Fitting a nanobody to a LuxR-type helix-turn-helix protein

A surface that mixes charged, polar and hydrophobic groups poses an awkward chemical problem. A binder gains by covering the hydrophobic parts, but in doing so it strips water from their polar neighbours, which then need new partners. The site considered here is of this kind, formed by helices and loops of an HTH luxR-type domain-containing protein from the PVC group of bacteria.

Target sequence: MKQRVLLQVGESSDGEVPPDLTLLSNRELEVFQLIGRGRQTREIADSLNLSVKTIETYRGNIKAKLKLDTSTDLICRAVRWAVEQGLQ

Starting nanobody: EVQLVESGGGLVQAGESLRLSCAASGSISSALQLGWYRQPPGKQREGVAAIDIFGDLIYAESVKGRFAISKANAKNTVYLQMNSLRPEDTAVYYCKVIHRRRIYWGQGTQVTVSS

This is the structural model for those sequences.
Amino acid sequence: MKQRVLLQVGESSDGEVPPDLTLLSNRELEVFQLIGRGRQTREIADSLNLSVKTIETYRGNIKAKLKLDTSTDLICRAVRWAVEQGLQ
Amino acid sequence: EVQLVESGGGLVQAGESLRLSCAASGSISSALQLGWYRQPPGKQREGVAAIDIFGDLIYAESVKGRFAISKANAKNTVYLQMNSLRPEDTAVYYCKVIHRRRIYWGQGTQVTVSS
Repeated sequence: MKQRVLLQVGESSDGEVPPDLTLLSNRELEVFQLIGRGRQTREIADSLNLSVKTIETYRGNIKAKLKLDTSTDLICRAVRWAVEQGLQ
Repeated sequence: EVQLVESGGGLVQAGESLRLSCAASGSISSALQLGWYRQPPGKQREGVAAIDIFGDLIYAESVKGRFAISKANAKNTVYLQMNSLRPEDTAVYYCKVIHRRRIYWGQGTQVTVSS
């Protein structure tokens, strides 16, 4: 299995998350990160002190913003973000 | 805007321990992720350990069981306890914070492990 840590100019001080993820609100990015860590909707809801319905709305919004069709696509993109950080 | 300053690096012998600190200029309690990365000589920067916003701890496979990441929110500081150090742990160690949609890096602290 090939694992890659993406070090954009490894000596850059600061930057932004990948361009597609800049479309996400702060709360959507939090949900997205938890999805990439394998958390289920109920676990995410509990962690954020929100209802499951609210988390499902966030998941739908994330899919729309990232142009993803399925929950599997969403999970794959979220896992790719975690892998790109070199810590999944 | 967050500024990060690492400290605690140095020269040690294989098998010894070091503790790195990363002082942040602002609150880290709402950071999406707090982490440590390292850049070995002549290689790309790689992830070492992280804490997500919910307190879950993440480790690279090569350091599991030897390194421990922690934080003190009241001190705006992230720590990396490095035990059983090996020559291949030699690197510049960088603190990383993801806050909202911004990524901040420290300047790095050198860790050199001699055999």

Residues are numbered sequentially along each chain, with no antibody numbering scheme. All structures and binding effects are model predictions, and experiments might show something different. Each round makes one or more replacements in the parent, the best design so far.

In the starting model, the nanobody's CDR1 and CDR2 loops lie mainly against target helices, while CDR3 runs along the target loop from D14 to V17.

Round 1 concerns CDR1. In the event of L32→I, affinity for the target is predicted to decrease. The parent's L32 rests against target L29, E30 and Q33, and its backbone hydrogen-bonds to that glutamine. The variant cannot be placed reliably, so its contacts are unknown. Isoleucine has the same volume as leucine but branches closer to the backbone, which suggests that shape matters here. L32 is kept.

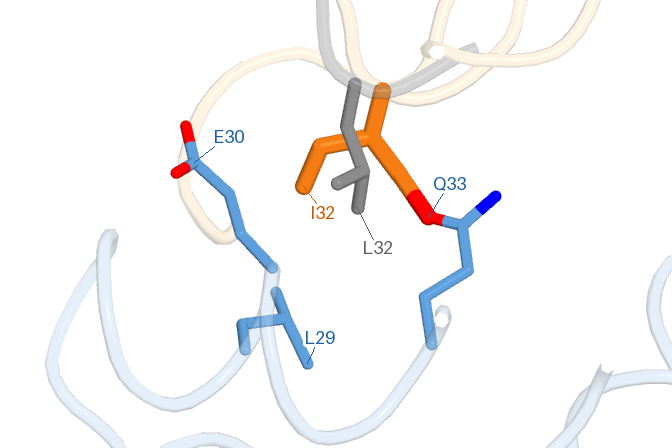
L32→I beside target L29, E30 and Q33, with the old side chain in gray, the new one in orange and target residues in blue. These views use one predicted model apiece and draw its polar contacts as dashes; the text goes by what most predictions agree on, which may be fewer bonds.

For round 2, consider Y104→N in CDR3. Relative to the parent, the computed affinity is lowered. The tyrosine lies against target D14, whereas the asparagine variant yields no trustworthy model of the complex. A small amide may be unable to cover the loop as a broad aromatic ring does. The parent is unchanged.

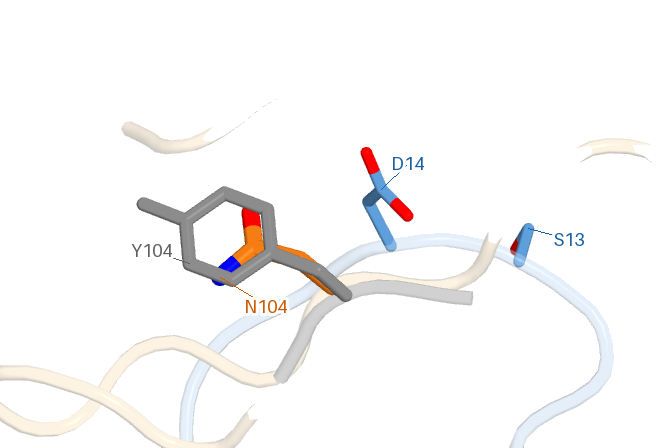
Y104→N beside target S13 and D14.

Round 3 moves to CDR2. According to the prediction, D52→L makes the binder far better at holding the target. The aspartate forms a salt bridge with target R37, and the leucine gives this up to lean on target Q33. Contacts also appear elsewhere: binder L32 reaches target W81, the binder's own Q33 hydrogen-bonds to target Q33, and the backbones of binder G47 and target G86 form a hydrogen bond.

A salt bridge does not always repay the cost of taking its charges out of water. A plausible reading is that leucine avoids this cost and lets the surrounding interface settle more closely. The L52 design becomes the parent.

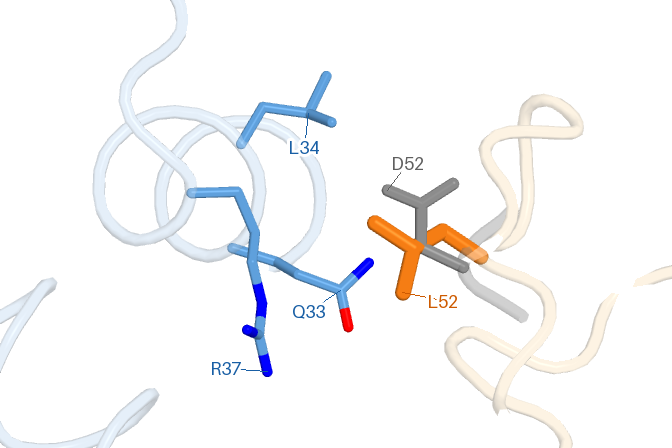
D52→L beside target Q33, L34 and R37.

Round 4 makes the replacement L52→Y, and the expected effect on affinity is detrimental. Tyrosine still touches target Q33 and also reaches R37, while binder R101 picks up target L29. However, the hydrogen bonds gained in round 3 disappear, and binder A50 loses touch with target L87. The larger ring seems to win local contact at the expense of the wider fit. L52 stays.

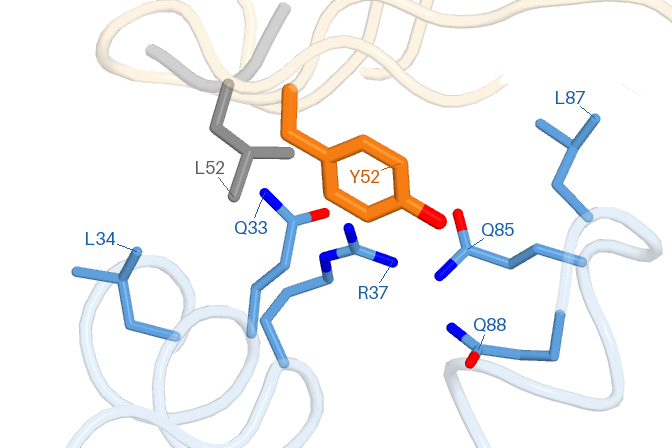
L52→Y with target Q33, R37, Q85 and L87.

In round 5, introducing L32→M into the binder greatly decreases its predicted affinity. Leucine now sits among target L29, E30, Q33 and W81, but with methionine no dependable arrangement emerges. Methionine is also hydrophobic, so its longer, more flexible chain is the likely difficulty. The replacement is dropped.

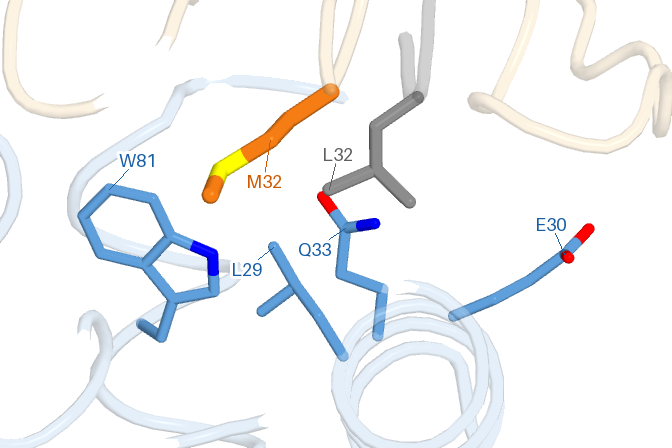
L32→M among target L29, E30, Q33 and W81.

Round 6 combines D56→Q in CDR2 with K96→Q, R102→Y and I103→Y in CDR3. With these replacements, the modelled association seems to deteriorate sharply. In the parent, D56 forms a salt bridge with target R39, and K96 only grazes target Q85. Binder R102 pairs with the charge of target E16 and hydrogen-bonds to the G15 backbone. Binder I103 also bonds to target G15, backbone to backbone, and lies against E16 and V17.

The variant's position on the target is uncertain. Lost charge pairs or crowding by the adjacent tyrosines could be responsible, but no single replacement can be blamed. None is carried forward.

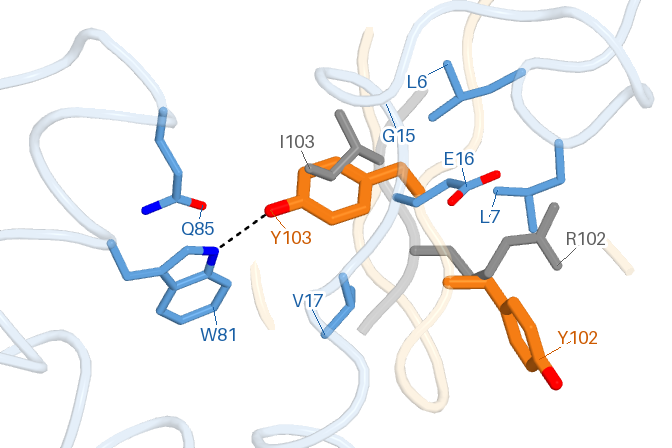
I103→Y and R102→Y with target G15, E16, V17 and W81.

Round 7 returns to position 52. In the event of L52→V, affinity is expected to decrease. Valine touches target Q33 just as leucine does, so the contacts do not explain the difference. The shorter side chain may simply fill the space less fully. The parent keeps leucine.

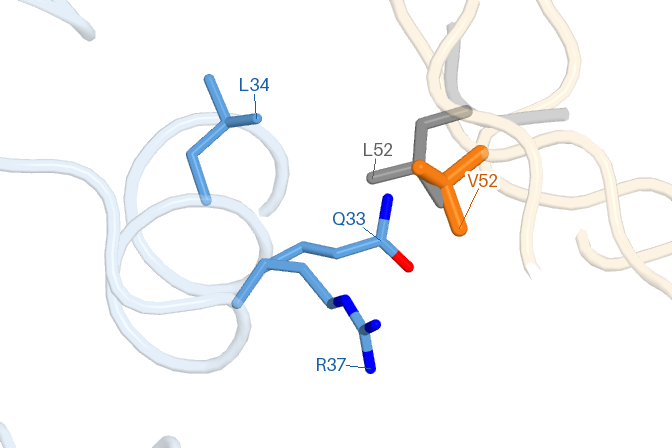
L52→V beside target Q33, L34 and R37.

For round 8, consider R101→K in CDR3. Relative to the parent, the predicted affinity is raised. Either residue makes a main-chain hydrogen bond with target V17, lies against V17 and T22, and bonds to the backbone of L24. Arginine also bonds to target N26, whereas lysine bonds to the backbone of target T22. Its compact ammonium group may suit these backbone carbonyls better than arginine's broad, flat guanidinium. K101 joins L52 in the new parent.

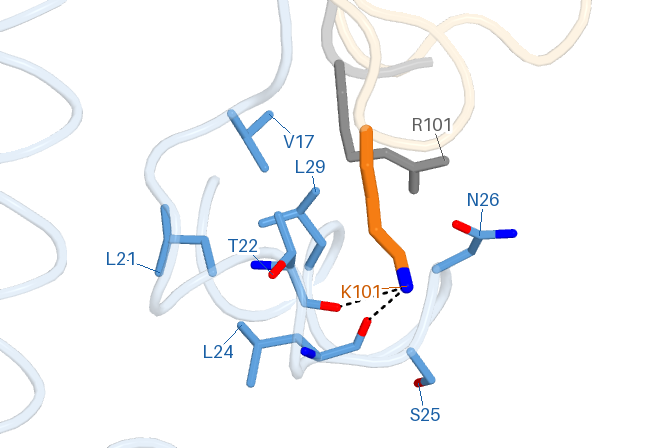
R101→K among target V17, T22, L24 and N26.

Round 9 combines I53→S, F54→V and D56→E in CDR2 with R100→D in CDR3. According to the prediction, the set makes the binder better at holding the target. Where I53 merely rests on target E30, serine offers it a hydrogen bond. F54 touches target E30, L34 and L48, and valine keeps the leucines while trading E30 for S47. Glutamate at 56, longer than aspartate, forms salt bridges with target R37 as well as R39. R100 scarcely reaches target N26, but aspartate hydrogen-bonds to it.

Meanwhile, binder K101 loses its bond to the target T22 backbone, and binder W105 loses contact with target S12. Better pairing of polar groups probably outweighs these losses, although the credit cannot be divided among the replacements. All four pass into the new parent.

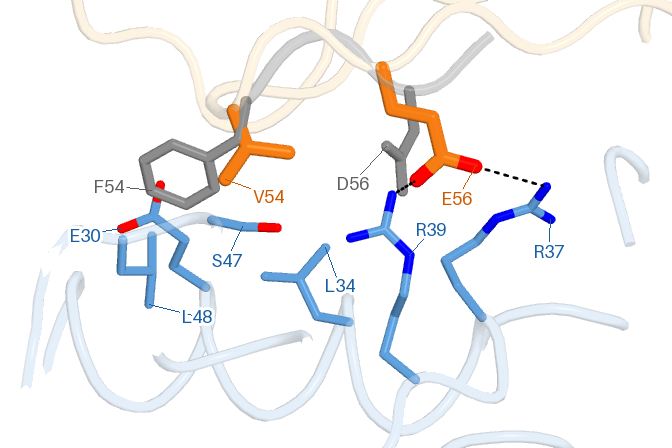
F54→V and D56→E with target E30, L34, R37, R39, S47 and L48.

Round 10 makes the replacement L52→I, and essentially no effect on affinity is expected. In this parent, leucine touches target Q33 and R37. Isoleucine retains only Q33, while binder S53 gains packing against target E30. Set beside the earlier results at this position, this suggests that an aliphatic side chain of leucine's size matters more than its branch point. The parent stays as it is.

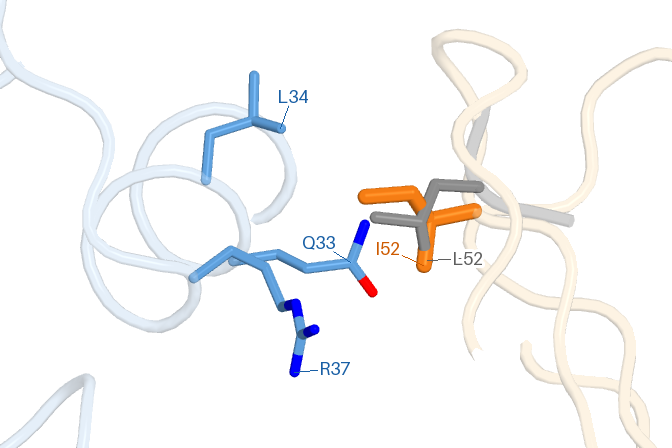
L52→I beside target Q33, L34 and R37.

In round 11, introducing L32→I into the current parent greatly decreases its computed affinity. The direction matches round 1, and this time there are contacts to inspect. Isoleucine keeps target L29 and E30 and the backbone hydrogen bond to target Q33, but no longer nestles against Q33 or W81. Binder K96 gains a hydrogen bond to target Q85 and binder I98 meets target W81, while binder K101 loses its packing against target V17. The new contacts apparently cannot make up for leucine's reach. L32 is retained.

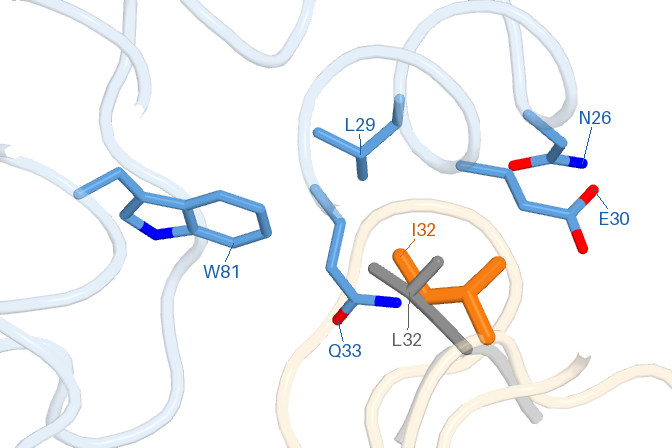
L32→I among target N26, L29, E30, Q33 and W81.

Round 12 combines S53→I and E56→K in CDR2 with I98→W and D100→Y in CDR3. With these replacements, the predicted association seems to deteriorate severely. The parent's S53 and D100 hydrogen-bond to target E30 and N26 respectively, its E56 pairs with target R37 and R39, and its I98 lightly brushes target V17, W81 and Q85.

No convincing bound structure is found for the variant. Lysine would put a positive charge near the target arginines, and the new aromatic rings might not fit, but these possibilities cannot be separated. The whole set is discarded.

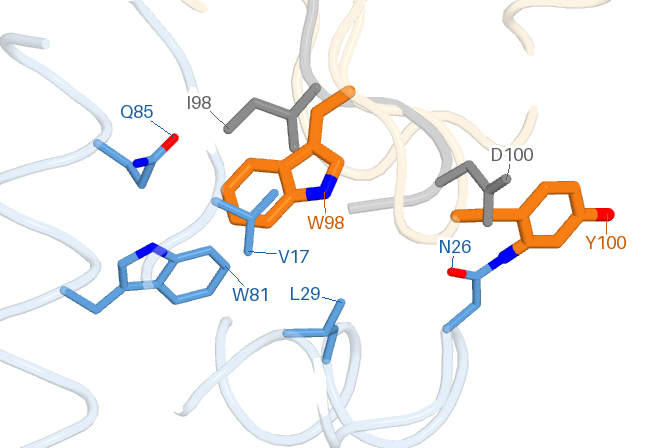
I98→W and D100→Y with target V17, N26, L29, W81 and Q85.

Round 13 returns to CDR1. In the event of L32→P, affinity is predicted to fall steeply. Proline touches target N26, L29 and E30 and keeps the backbone bond to Q33, but lacks leucine's packing against Q33 and W81. The nanobody also shifts on the target. Binder S53, D100 and K101 make new contacts with target E30, N26 and L24 respectively, yet binder L52 leaves target Q33 and R37, and K101 loses its main-chain bond with target V17. The short, rigid ring appears to disturb the seating of the other loops. The parent stands.

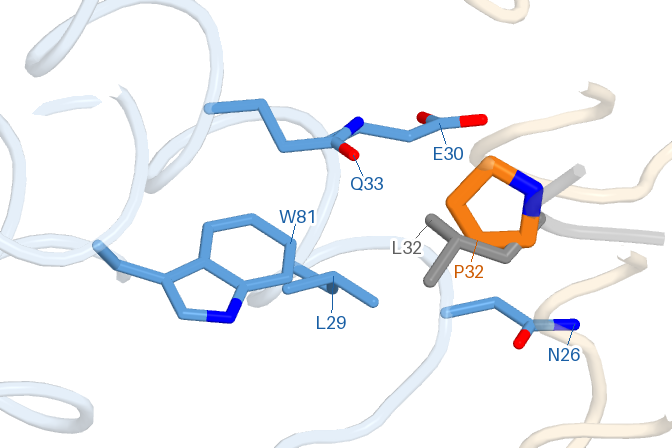
L32→P among target N26, L29, E30, Q33 and W81.

For round 14, consider L32→N. Relative to the parent, the modelled affinity is much lowered. Asparagine keeps the backbone bond to target Q33 and adds a side-chain bond to it, but of leucine's packing partners only target L29 remains. Binder V54 and I98 gain contact with target E30 and W81 respectively, and binder L52 loses target R37. Asparagine branches much as leucine does, so the result suggests that nonpolar surface is needed as well as shape. Leucine is kept.

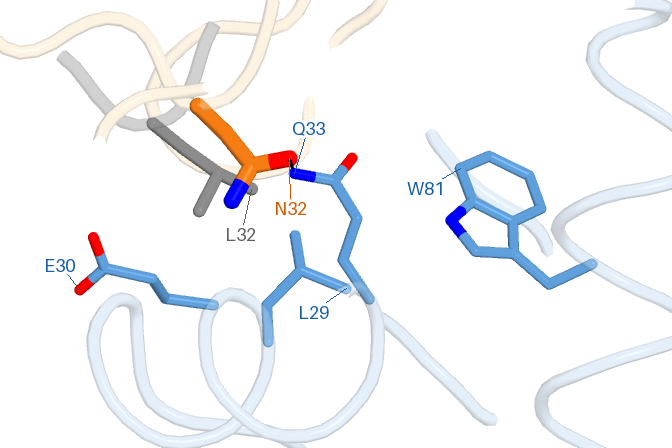
L32→N among target L29, E30, Q33 and W81.

Round 15 concerns CDR2. According to the prediction, I58→N makes the binder neither appreciably better nor worse at holding the target. Isoleucine lies against target R37 and L87. Asparagine lies against target L87 and Q88 and hydrogen-bonds to the Q88 backbone. At this end of the target chain, a polar contact can evidently offset some lost packing. The parent keeps I58.

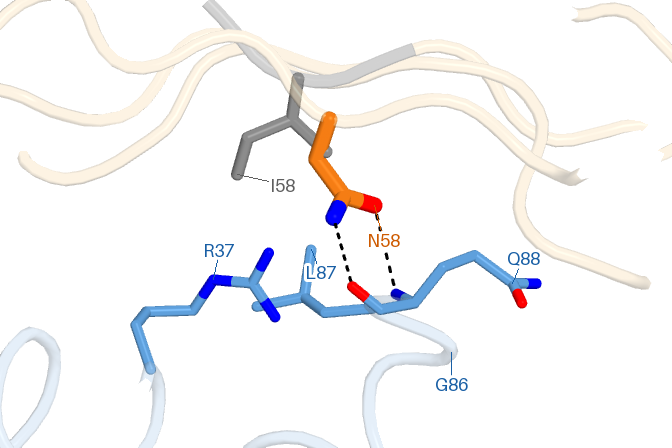
I58→N beside target R37, G86, L87 and Q88.

Round 16 makes the replacement E56→D, and little or no effect on affinity is expected. The shorter acid keeps the salt bridge with target R39 but loses that with R37, and binder L52 also parts from R37. The bridge to R37 therefore seems to add little, and D56→E alone is unlikely to account for the gain in round 9. E56 remains.

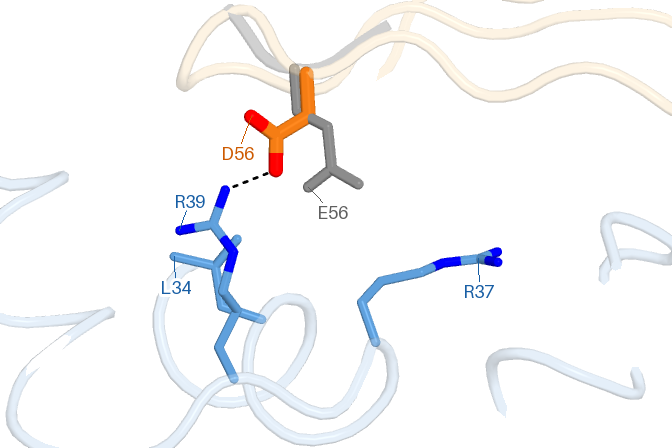
E56→D beside target L34, R37 and R39.

The best design overall is the parent formed in round 9. It carries D52→L, I53→S, F54→V, D56→E, R100→D and R101→K, has a confidently modelled interface, and is predicted to bind far better than the starting nanobody.

Final sequence: EVQLVESGGGLVQAGESLRLSCAASGSISSALQLGWYRQPPGKQREGVAAILSVGELIYAESVKGRFAISKANAKNTVYLQMNSLRPEDTAVYYCKVIHDKRIYWGQGTQVTVSS

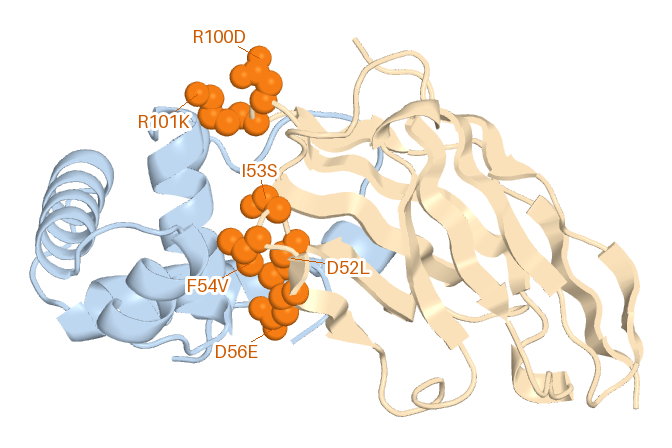
The final complex, with the target in pale blue, the binder in pale orange and the side chains that differ from the start as orange spheres.

Against this target, the predictions favor well-fitted aliphatic side chains around target Q33. Binder position 32 prefers leucine, which reaches from target L29 to W81, over isoleucine, methionine, proline or asparagine. Position 52 takes leucine or isoleucine. Valine and tyrosine do worse there, and aspartate does far worse despite its salt bridge.

Around this core, the predictions favor lysine over arginine at binder position 101, facing target backbone carbonyls, and accept either acid at 56, facing target R39. Binder S53, V54 and D100 are supported only as part of a group, and position 58 tolerates isoleucine or asparagine. Binder residues 101 to 105 hold the target loop with main-chain hydrogen bonds and a salt bridge from R102 to target E16, with tyrosine preferred to asparagine at 104. The predictions disfavor combinations that remove the acid at 56 while adding aromatic bulk to CDR3, and they disfavor giving up the fit at 32 or 52 for an extra polar contact.